# Side-chain changes in an antibody Fv designed against acetone carboxylase subunit gamma

Target, acetone carboxylase subunit gamma: MAMHVTCDHPGCNESVVYKVAAVWRDTRFRELKNYGFSCRDHVGEVFRNAERRWQSWPRVEGEVVEEVGIYDYAPGHRDSQLERLWKLEESYRN

Starting Fv: VH: QVQLVQSGAEVKKPGASVKVSCKAFGYKFTRYTIHWVRQAPGQGLEWVGWILPYSGETNYAQKFQGRVTMTRDTSISTAYMELSRLRSDDTAVYYCARFRVIRGEISIWGQGTMVTVSS VL: DIQMTQSPSSVSASVGDRVTIACRASESILEDLNWYQQRPGKAPQLLIYAASTLKSGVPSRFSGSGSGTDFTLTINSLQPEDFATYYCQQSYGLPLTFGGGTKLEIK

Co-folded model of the target and the binder:
Amino acid sequence: MAMHVTCDHPGCNESVVYKVAAVWRDTRFRELKNYGFSCRDHVGEVFRNAERRWQSWPRVEGEVVEEVGIYDYAPGHRDSQLERLWKLEESYRN
Amino acid sequence: QVQLVQSGAEVKKPGASVKVSCKAFGYKFTRYTIHWVRQAPGQGLEWVGWILPYSGETNYAQKFQGRVTMTRDTSISTAYMELSRLRSDDTAVYYCARFRVIRGEISIWGQGTMVTVSS
Amino acid sequence: DIQMTQSPSSVSASVGDRVTIACRASESILEDLNWYQQRPGKAPQLLIYAASTLKSGVPSRFSGSGSGTDFTLTINSLQPEDFATYYCQQSYGLPLTFGGGTKLEIK
């Protein structure tokens, strides 16, 4: 039985509306690495947690790791279809 | 072919140190992390830490902080793990392992090095 | 630290059976979960990464599923060479942690 995507805040049952992720790529491959899912209310917390994990993870030779971003999550959409919410990200980087 | 070949078994007394080597073959040593994982007899797997061969950057499990040192020599594609102030509960098989977390590219394990700590 | 709990700790099964092994994380680890097989006297080998993606060369009778906190490894039509101990491991955060293992024994 597959589990439904849920908000990363402990005990939260609200609908997921954001995916927090970062592009990891090298010369051959590009991947949107998932760092978390969030409901509308918890995105700041999820985003900060993601940034900490992103910053602490090692970088290997030949990889580029772009900054963590917030995406408008839509069930059934592929990663390439998700809209990046730059304005929302900036609101948490002050 | 891609493989990791580890140094041979060691028998040590409490209070001593051990240094296990892990030589990489068949791939670009600096493109992957090397993880160290141990397994006490009859027990499960326990992560010790990782080293990034390109930079030498390391991260150790809290349990081993202050007792473990991971190093590498990129000229011979070899990683090392040294564990000091050995205790009897450090008796285990020590594995080195390669993987690239983002891609989940081939996890290759060394054959293991038995370290026995006894008086 | 993220605790990984496997169940059952052991299982006895016959060749041809379907076996399911569970792994539960103490907090959400998204899909950052790997499965390993360890045959007696051998090093572990990667079976599945990213919860459900089979490593190249792994027989299709192995499958993984789950996300968040609850994960399963399924072996369809158990073969004699599948007699081994299986471990889950999270790669979401440091320290990396393993489940306690599930020993699969052939009846």

The site spans a strand surface (Trp24, Glu31 and Lys33 to Phe37), a helix bearing Asn49 and Arg53, and a loop running from Trp57 to Val65. Initially, VH covers the loop and part of the strand surface, while VL meets the helix, Trp57 and Asn34 to Gly36. Binder residues are marked VH or VL, and all others belong to the target. Numbering is sequential along each chain.

All structures and effects come from comparing computed models of the complex, and none is measured. Each round modifies the current lead, the best design up to that point.

## Round 1: VL Glu31Tyr

With VL Glu31Tyr, the binder is expected to bind less tightly than the starting design. The glutamate hydrogen-bonds to Asn34, whereas the tyrosine rests against Met3 and Asn34, and VH Arg100 gains contact with Phe29. A bulky ring may suit this spot less than a flexible polar side chain. The change is discarded.

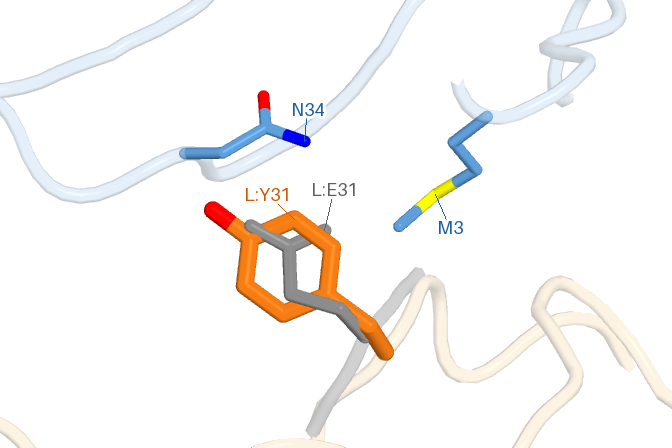
VL Glu31Tyr beside Met3 and Asn34, with the old side chain in gray, the new one in orange and target residues in blue. Each close-up shows one of several predicted models, with close polar atoms joined by dashes; the discussion ignores those that don't recur across predictions.

## Round 2: VH Ile102Pro and VL Tyr92Trp

In silico, the affinity of the variant with VH Ile102Pro and VL Tyr92Trp declines relative to the current lead. The isoleucine lies against Trp24, Glu31 and Lys33 of the target, and the tyrosine hydrogen-bonds to Asn49 and Arg53. The variant cannot be placed reliably, so its contacts are unknown and neither change can be singled out. Both are dropped.

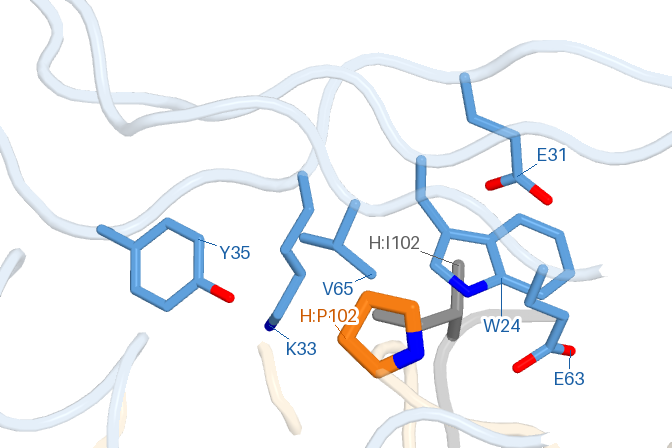
VH Ile102Pro near target Trp24, Glu31 and Lys33.

## Round 3: VL Leu30Tyr

With VL Leu30Tyr, the binder is predicted to grip the target less well. The leucine sits on Asn34, Tyr35 and Gly36, where a larger ring may be hard to accommodate, although the modelled complex is too uncertain to show this. Leucine stays.

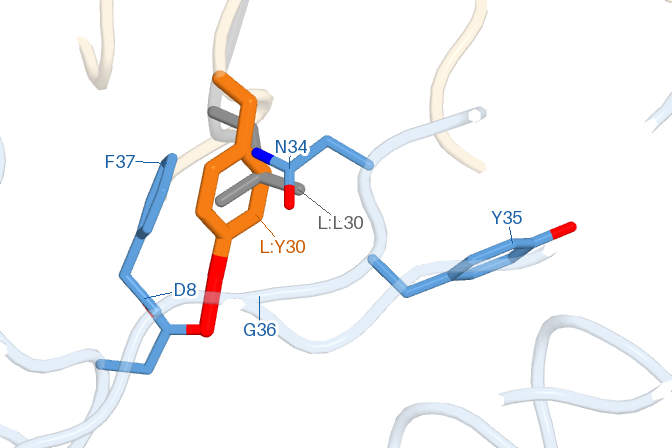
VL Leu30Tyr beside Asn34, Tyr35 and Gly36.

## Round 4: VL Leu94Val

The VL Leu94Val variant is predicted to lose affinity. Valine still touches Trp57, now joined by VL Leu96. However, VH Leu52 leaves Val60, and hydrogen bonds disappear between VH Arg31 and the Glu61 backbone and between VL Glu31 and Asn34. The shorter side chain may alter how the whole Fv sits, and it is not kept.

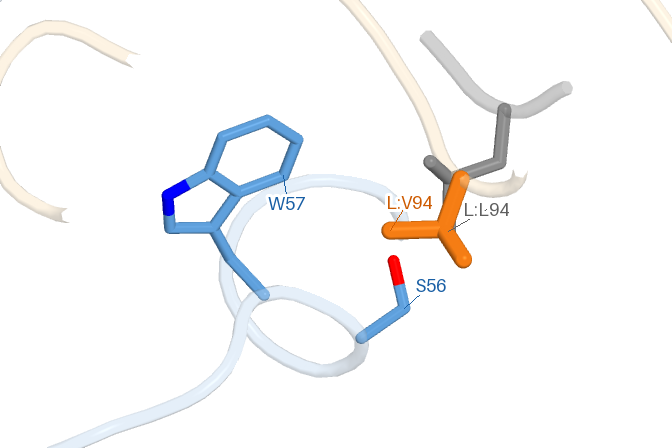
VL Leu94Val next to Ser56 and Trp57.

## Round 5: VL Leu30Val and VL Glu31Gln

With VL Leu30Val and VL Glu31Gln, the binder is expected to bind about as tightly as before. Valine keeps Tyr35 and Gly36 but no longer reaches Asn34, while glutamine preserves the hydrogen bond to Asn34 and adds contact with Phe37.

Elsewhere, VL Asp32 forms a salt bridge with Arg53 and VH Arg103 settles against target Glu31, but hydrogen bonds from VL Tyr92 to Arg53 and from VH Arg31 to the Glu61 backbone are lost. Gains and losses seem to cancel, and the current lead stands.

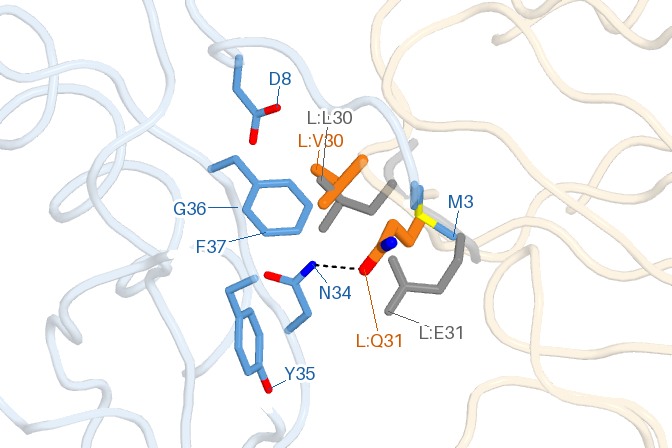
VL Leu30Val and VL Glu31Gln along the stretch from Asn34 to Phe37.

## Round 6: VH Arg31Lys and VL Tyr92Arg

Computed affinity declines with VH Arg31Lys and VL Tyr92Arg. VH Arg31 lies against Glu61 and bonds to its backbone, whereas lysine only grazes Val60 and Glu61. VL Arg92 gains a salt bridge with Asp8 and a hydrogen bond to the Tyr35 backbone, but forfeits the tyrosine's bonds to Asn49 and Arg53 and brings positive charge against Arg53. Either change could be responsible, and neither is retained.

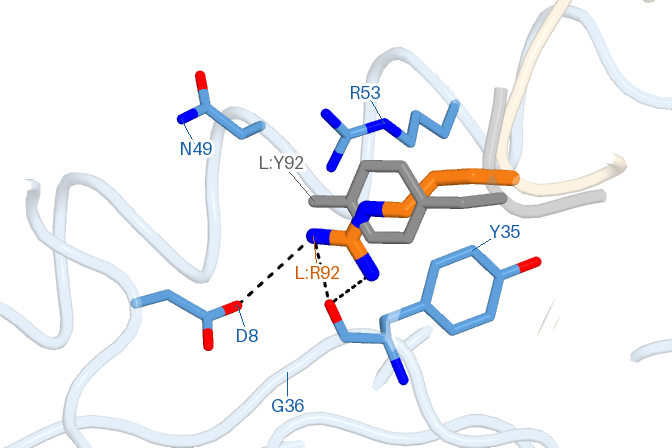
VL Tyr92Arg among Asp8, Tyr35, Asn49 and Arg53.

## Round 7: VH Arg103Gly and VL Tyr92Asp

With VH Arg103Gly and VL Tyr92Asp, the modelled grip on the target is far weaker. The pair removes an arginine that touches Phe29 and forms a salt bridge with target Glu31, along with the tyrosine that holds the helix. No dependable binding arrangement emerges to show what replaces these contacts. The pair is rejected.

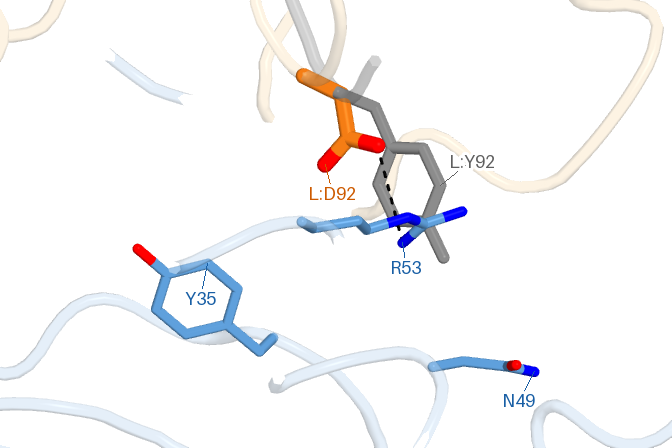
VL Tyr92Asp near Tyr35, Asn49 and Arg53.

## Round 8: VH Arg103Gly

The variant with VH Arg103Gly alone is expected to lose affinity. Glycine cannot pair with target Glu31 and scarcely reaches Phe29, and VH Arg31 loses its bond to the Glu61 backbone. The decline is smaller than in round 7, suggesting that VL Tyr92Asp adds a cost there. Arginine remains.

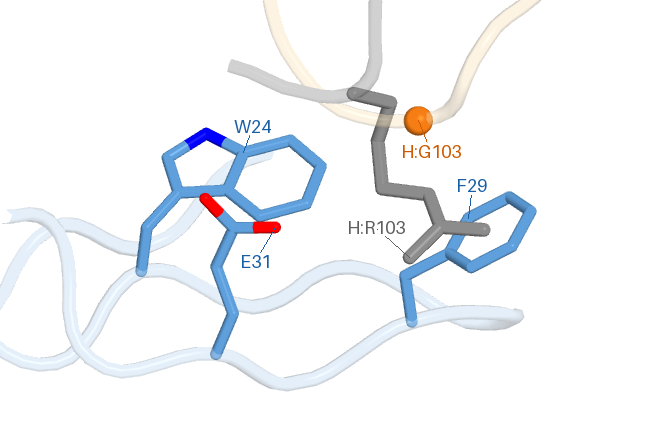
VH Arg103Gly beside target Trp24, Phe29 and Glu31.

## Round 9: VH Leu52Asn

With VH Leu52Asn, the binder is expected to bind more tightly. Leucine leans on Arg59 and Val60, whereas asparagine lies against Pro58 and hydrogen-bonds to the Arg59 backbone. A small amide suits exposed loop backbone, which apparently outweighs the loss of hydrogen bonds from VH Arg31 to Glu61 and from VL Glu31 to Asn34. This variant becomes the current lead.

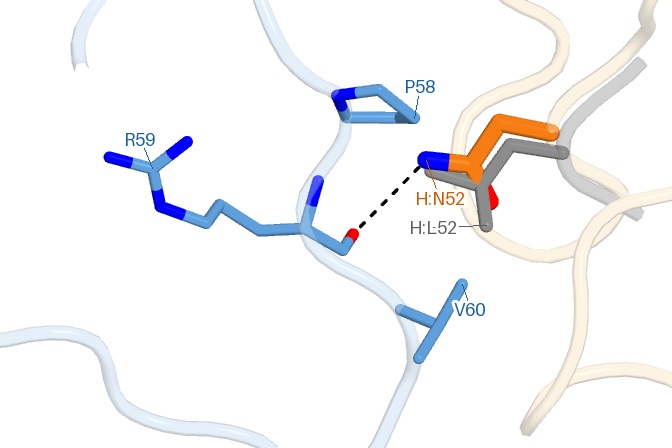
VH Leu52Asn beside Pro58, Arg59 and Val60.

## Round 10: VH Ile102Trp

In silico, the VH Ile102Trp variant's affinity is on par with the current lead. Both side chains rest on Trp24, so the larger ring finds no new partner, and the salt bridge between VH Lys28 and Glu61 is lost. The position appears to tolerate bulk without rewarding it. Isoleucine is retained.

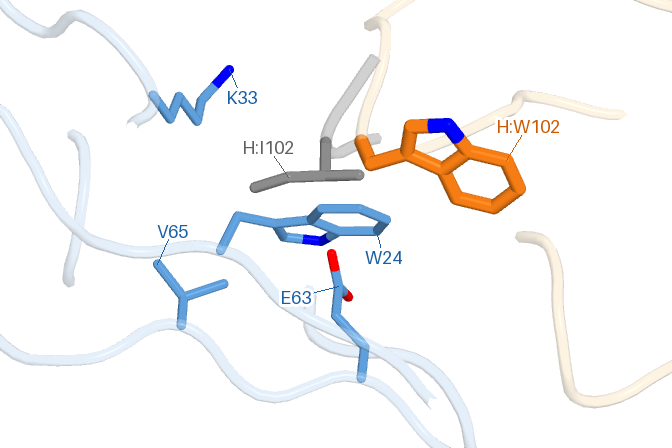
VH Ile102Trp near Trp24, Lys33, Glu63 and Val65.

## Round 11: VL Glu31Leu

With VL Glu31Leu, the predicted grip weakens. In the current lead the glutamate touches Met3, as does its replacement, while VL Leu30 trades Asn34 for Asp8. These small shifts do not clearly explain the result, though rounds 1 and 5 also fit a preference for a flexible polar residue. The change is dropped.

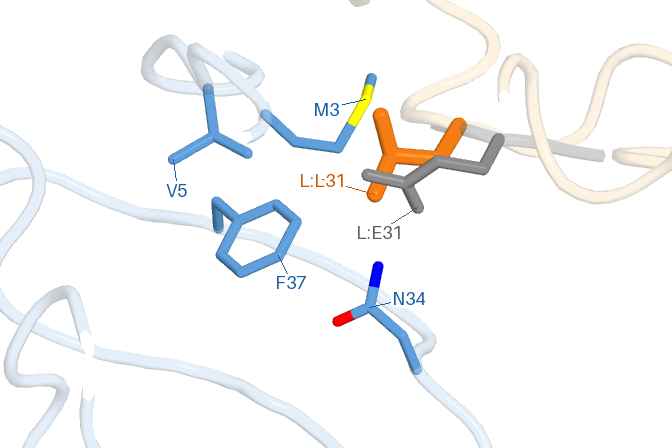
VL Glu31Leu near Met3, Val5, Asn34 and Phe37.

## Round 12: VH Val101Phe and VL Leu94Phe

The variant with VH Val101Phe and VL Leu94Phe is predicted to gain affinity. VH Val101 touches only Pro58 in the current lead, but phenylalanine nestles among Trp24, Lys33, Trp57, Glu63 and Val65. VL Phe94 keeps the leucine's contact with Trp57 and extends to Pro58, and VH Arg31 replaces VH Lys28 in the salt bridge with Glu61.

The rings plausibly fill space around the target's tryptophans, although their contributions cannot be separated. Both are carried forward.

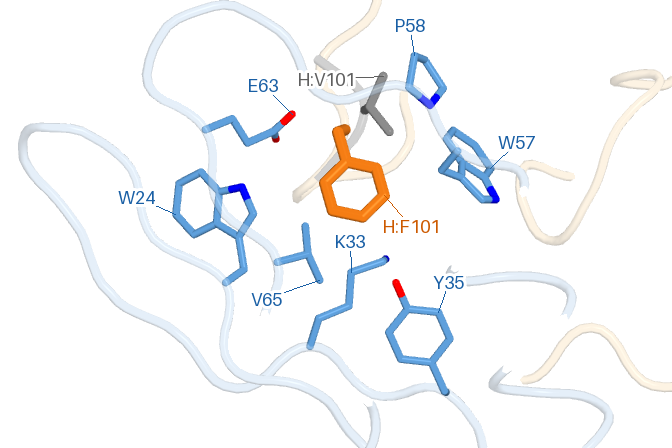
VH Val101Phe among Trp24, Lys33, Trp57, Glu63 and Val65.

## Round 13: VH Phe99Ile

With VH Phe99Ile, the binder is expected to bind less tightly. Phenylalanine lies against Trp57, which isoleucine hardly reaches, and the Glu61 salt bridge passes from VH Arg31 back to VH Lys28. Lost contact between aromatic rings is the likely cost. Phenylalanine stays.

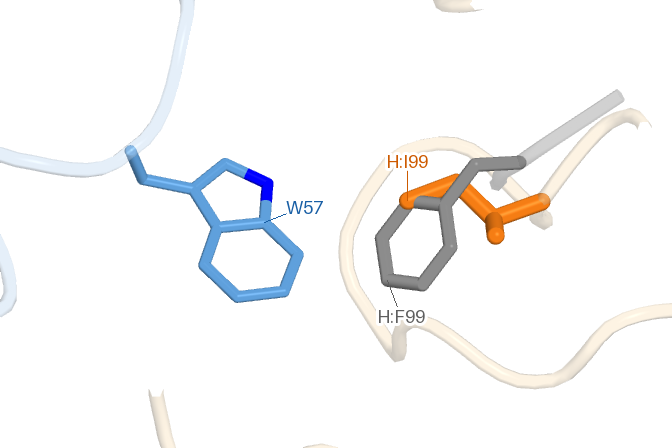
VH Phe99Ile next to Trp57.

## Round 14: VH Ser107Asp and VL Gly93Asp

With VH Ser107Asp and VL Gly93Asp, computed affinity improves over the current lead. Neither original residue has a stable target contact, nor does VH Asp107. VL Asp93, however, forms a salt bridge with Arg52 and lies against Arg53, and the VH Ile102 backbone gains a hydrogen bond to Lys33. Placing an acid beside the basic helix is the likeliest explanation, but an indirect effect of VH Asp107 remains possible. Both join the current lead.

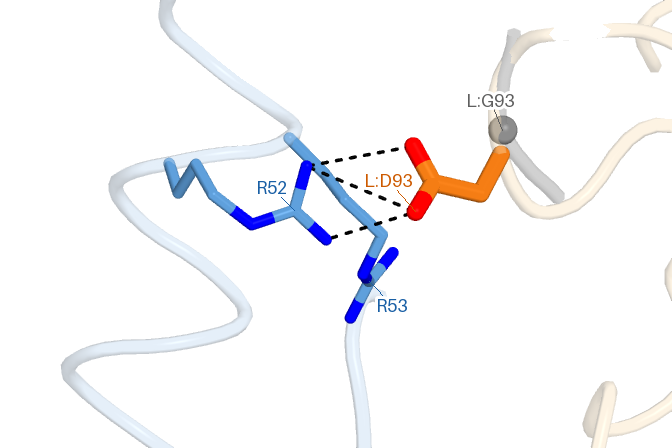
VL Gly93Asp beside Arg52 and Arg53.

## Round 15: VL Leu30Tyr

With VL Leu30Tyr, now made on the updated lead, the binder is predicted to hold the target less firmly. Tyrosine keeps Asn34 and Gly36, gives up Tyr35, reaches Asp8 and Phe37, and hydrogen-bonds to Asn34. The VH Phe101 backbone also gains a bond to Lys33. These added contacts do not account for the decline, which nonetheless agrees with round 3. Leucine is kept.

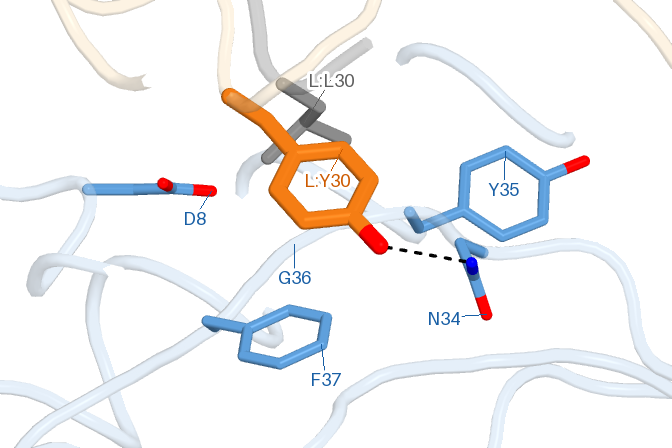
VL Leu30Tyr near Asp8 and the stretch from Asn34 to Phe37.

## Round 16: VH Phe101Ile and VL Tyr92Trp

The variant with VH Phe101Ile and VL Tyr92Trp is expected to lose affinity. Isoleucine abandons Trp24, Lys33, Glu63 and Val65, lying along Trp57, Pro58 and Val60 with a backbone hydrogen bond to Trp57. Tryptophan stays on Arg53 and adds Tyr35 but lacks the tyrosine's bonds to Asn49 and Arg53, while VL Leu30 shifts from Tyr35 to Phe37. The vacated pocket and the missing bonds may both matter. Neither change is adopted.

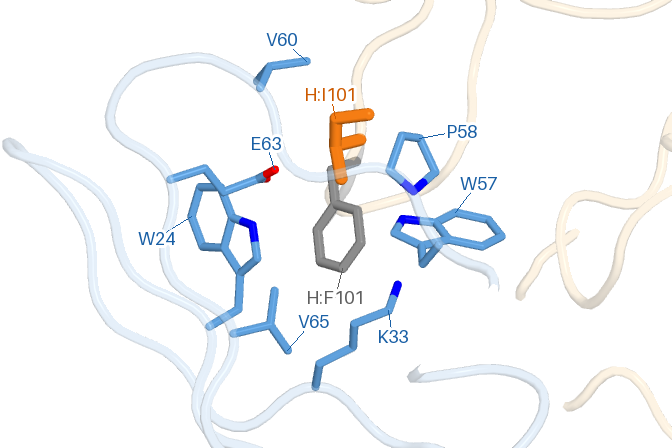
VH Phe101Ile among Trp24, Trp57, Pro58, Val60 and Val65.

## Round 17: VL Tyr92Phe and VL Asp93Gly

With VL Tyr92Phe and VL Asp93Gly, the binder is expected to bind less tightly. Phenylalanine still rests on Arg53 but, lacking the hydroxyl, bonds to neither it nor Asn49. Glycine loses the Arg52 salt bridge and the Arg53 contact, merely brushing Trp57, and the VH Ile102 backbone releases Lys33. Polar contacts with the helix seem to matter, at least collectively. The current lead is unchanged.

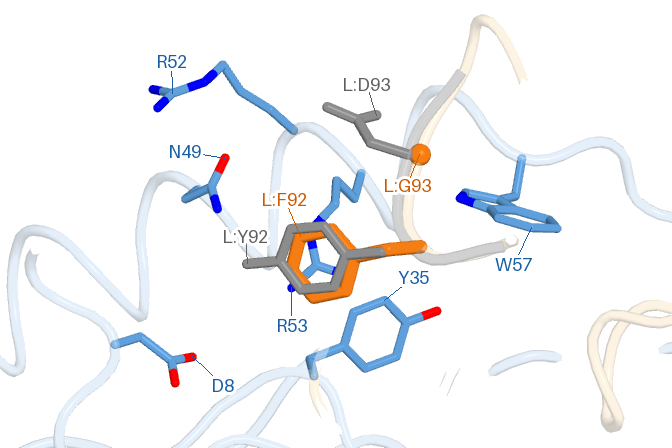
VL Tyr92Phe and VL Asp93Gly near Asn49, Arg52, Arg53 and Trp57.

## The final design and the target's preferences

The best design is that of round 14, carrying VH Leu52Asn, VH Val101Phe, VH Ser107Asp, VL Gly93Asp and VL Leu94Phe. It is predicted to bind far better than the starting Fv, and its interface is modelled with confidence.

Final Fv: VH: QVQLVQSGAEVKKPGASVKVSCKAFGYKFTRYTIHWVRQAPGQGLEWVGWINPYSGETNYAQKFQGRVTMTRDTSISTAYMELSRLRSDDTAVYYCARFRFIRGEIDIWGQGTMVTVSS VL: DIQMTQSPSSVSASVGDRVTIACRASESILEDLNWYQQRPGKAPQLLIYAASTLKSGVPSRFSGSGSGTDFTLTINSLQPEDFATYYCQQSYDFPLTFGGGTKLEIK

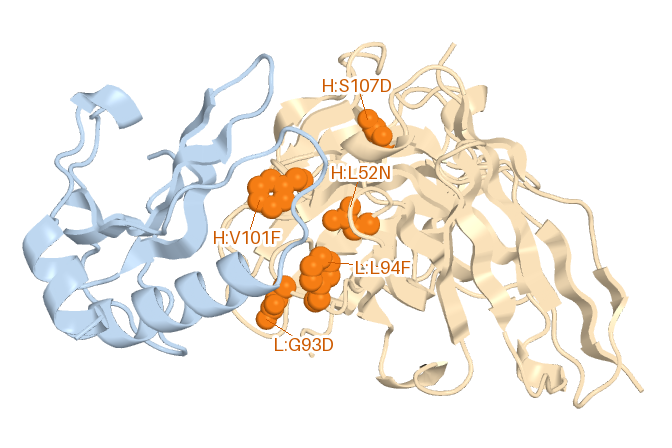
The final complex, with the target in pale blue, the binder in pale orange and side chains that differ from the start as orange spheres.

The predictions favor an aromatic core around Trp57, formed by VH Phe99, VH Phe101 and VL Phe94, with VH Phe101 also reaching Trp24 and Val65. Along the target loop, they favor a small amide at VH 52 to bond with the Arg59 backbone, while VH Thr33 and VH Trp50 cover Pro58, and VH Thr30, VH Arg31 and VH Tyr54 meet Glu61. At the helix, the favored pairing is a hydrogen-bonding tyrosine at VL 92 and an acid at VL 93, although neither position is tested alone. On the strands, they favor arginine at VH 103 opposite target Glu31, a sizeable hydrophobic residue at VH 102, an aliphatic one at VL 30 and a flexible polar one at VL 31.

They disfavor smaller side chains around Trp57, glycine at VH 103, tyrosine at VL 30, tyrosine or leucine at VL 31 and, on the evidence of paired changes, replacing VL Tyr92.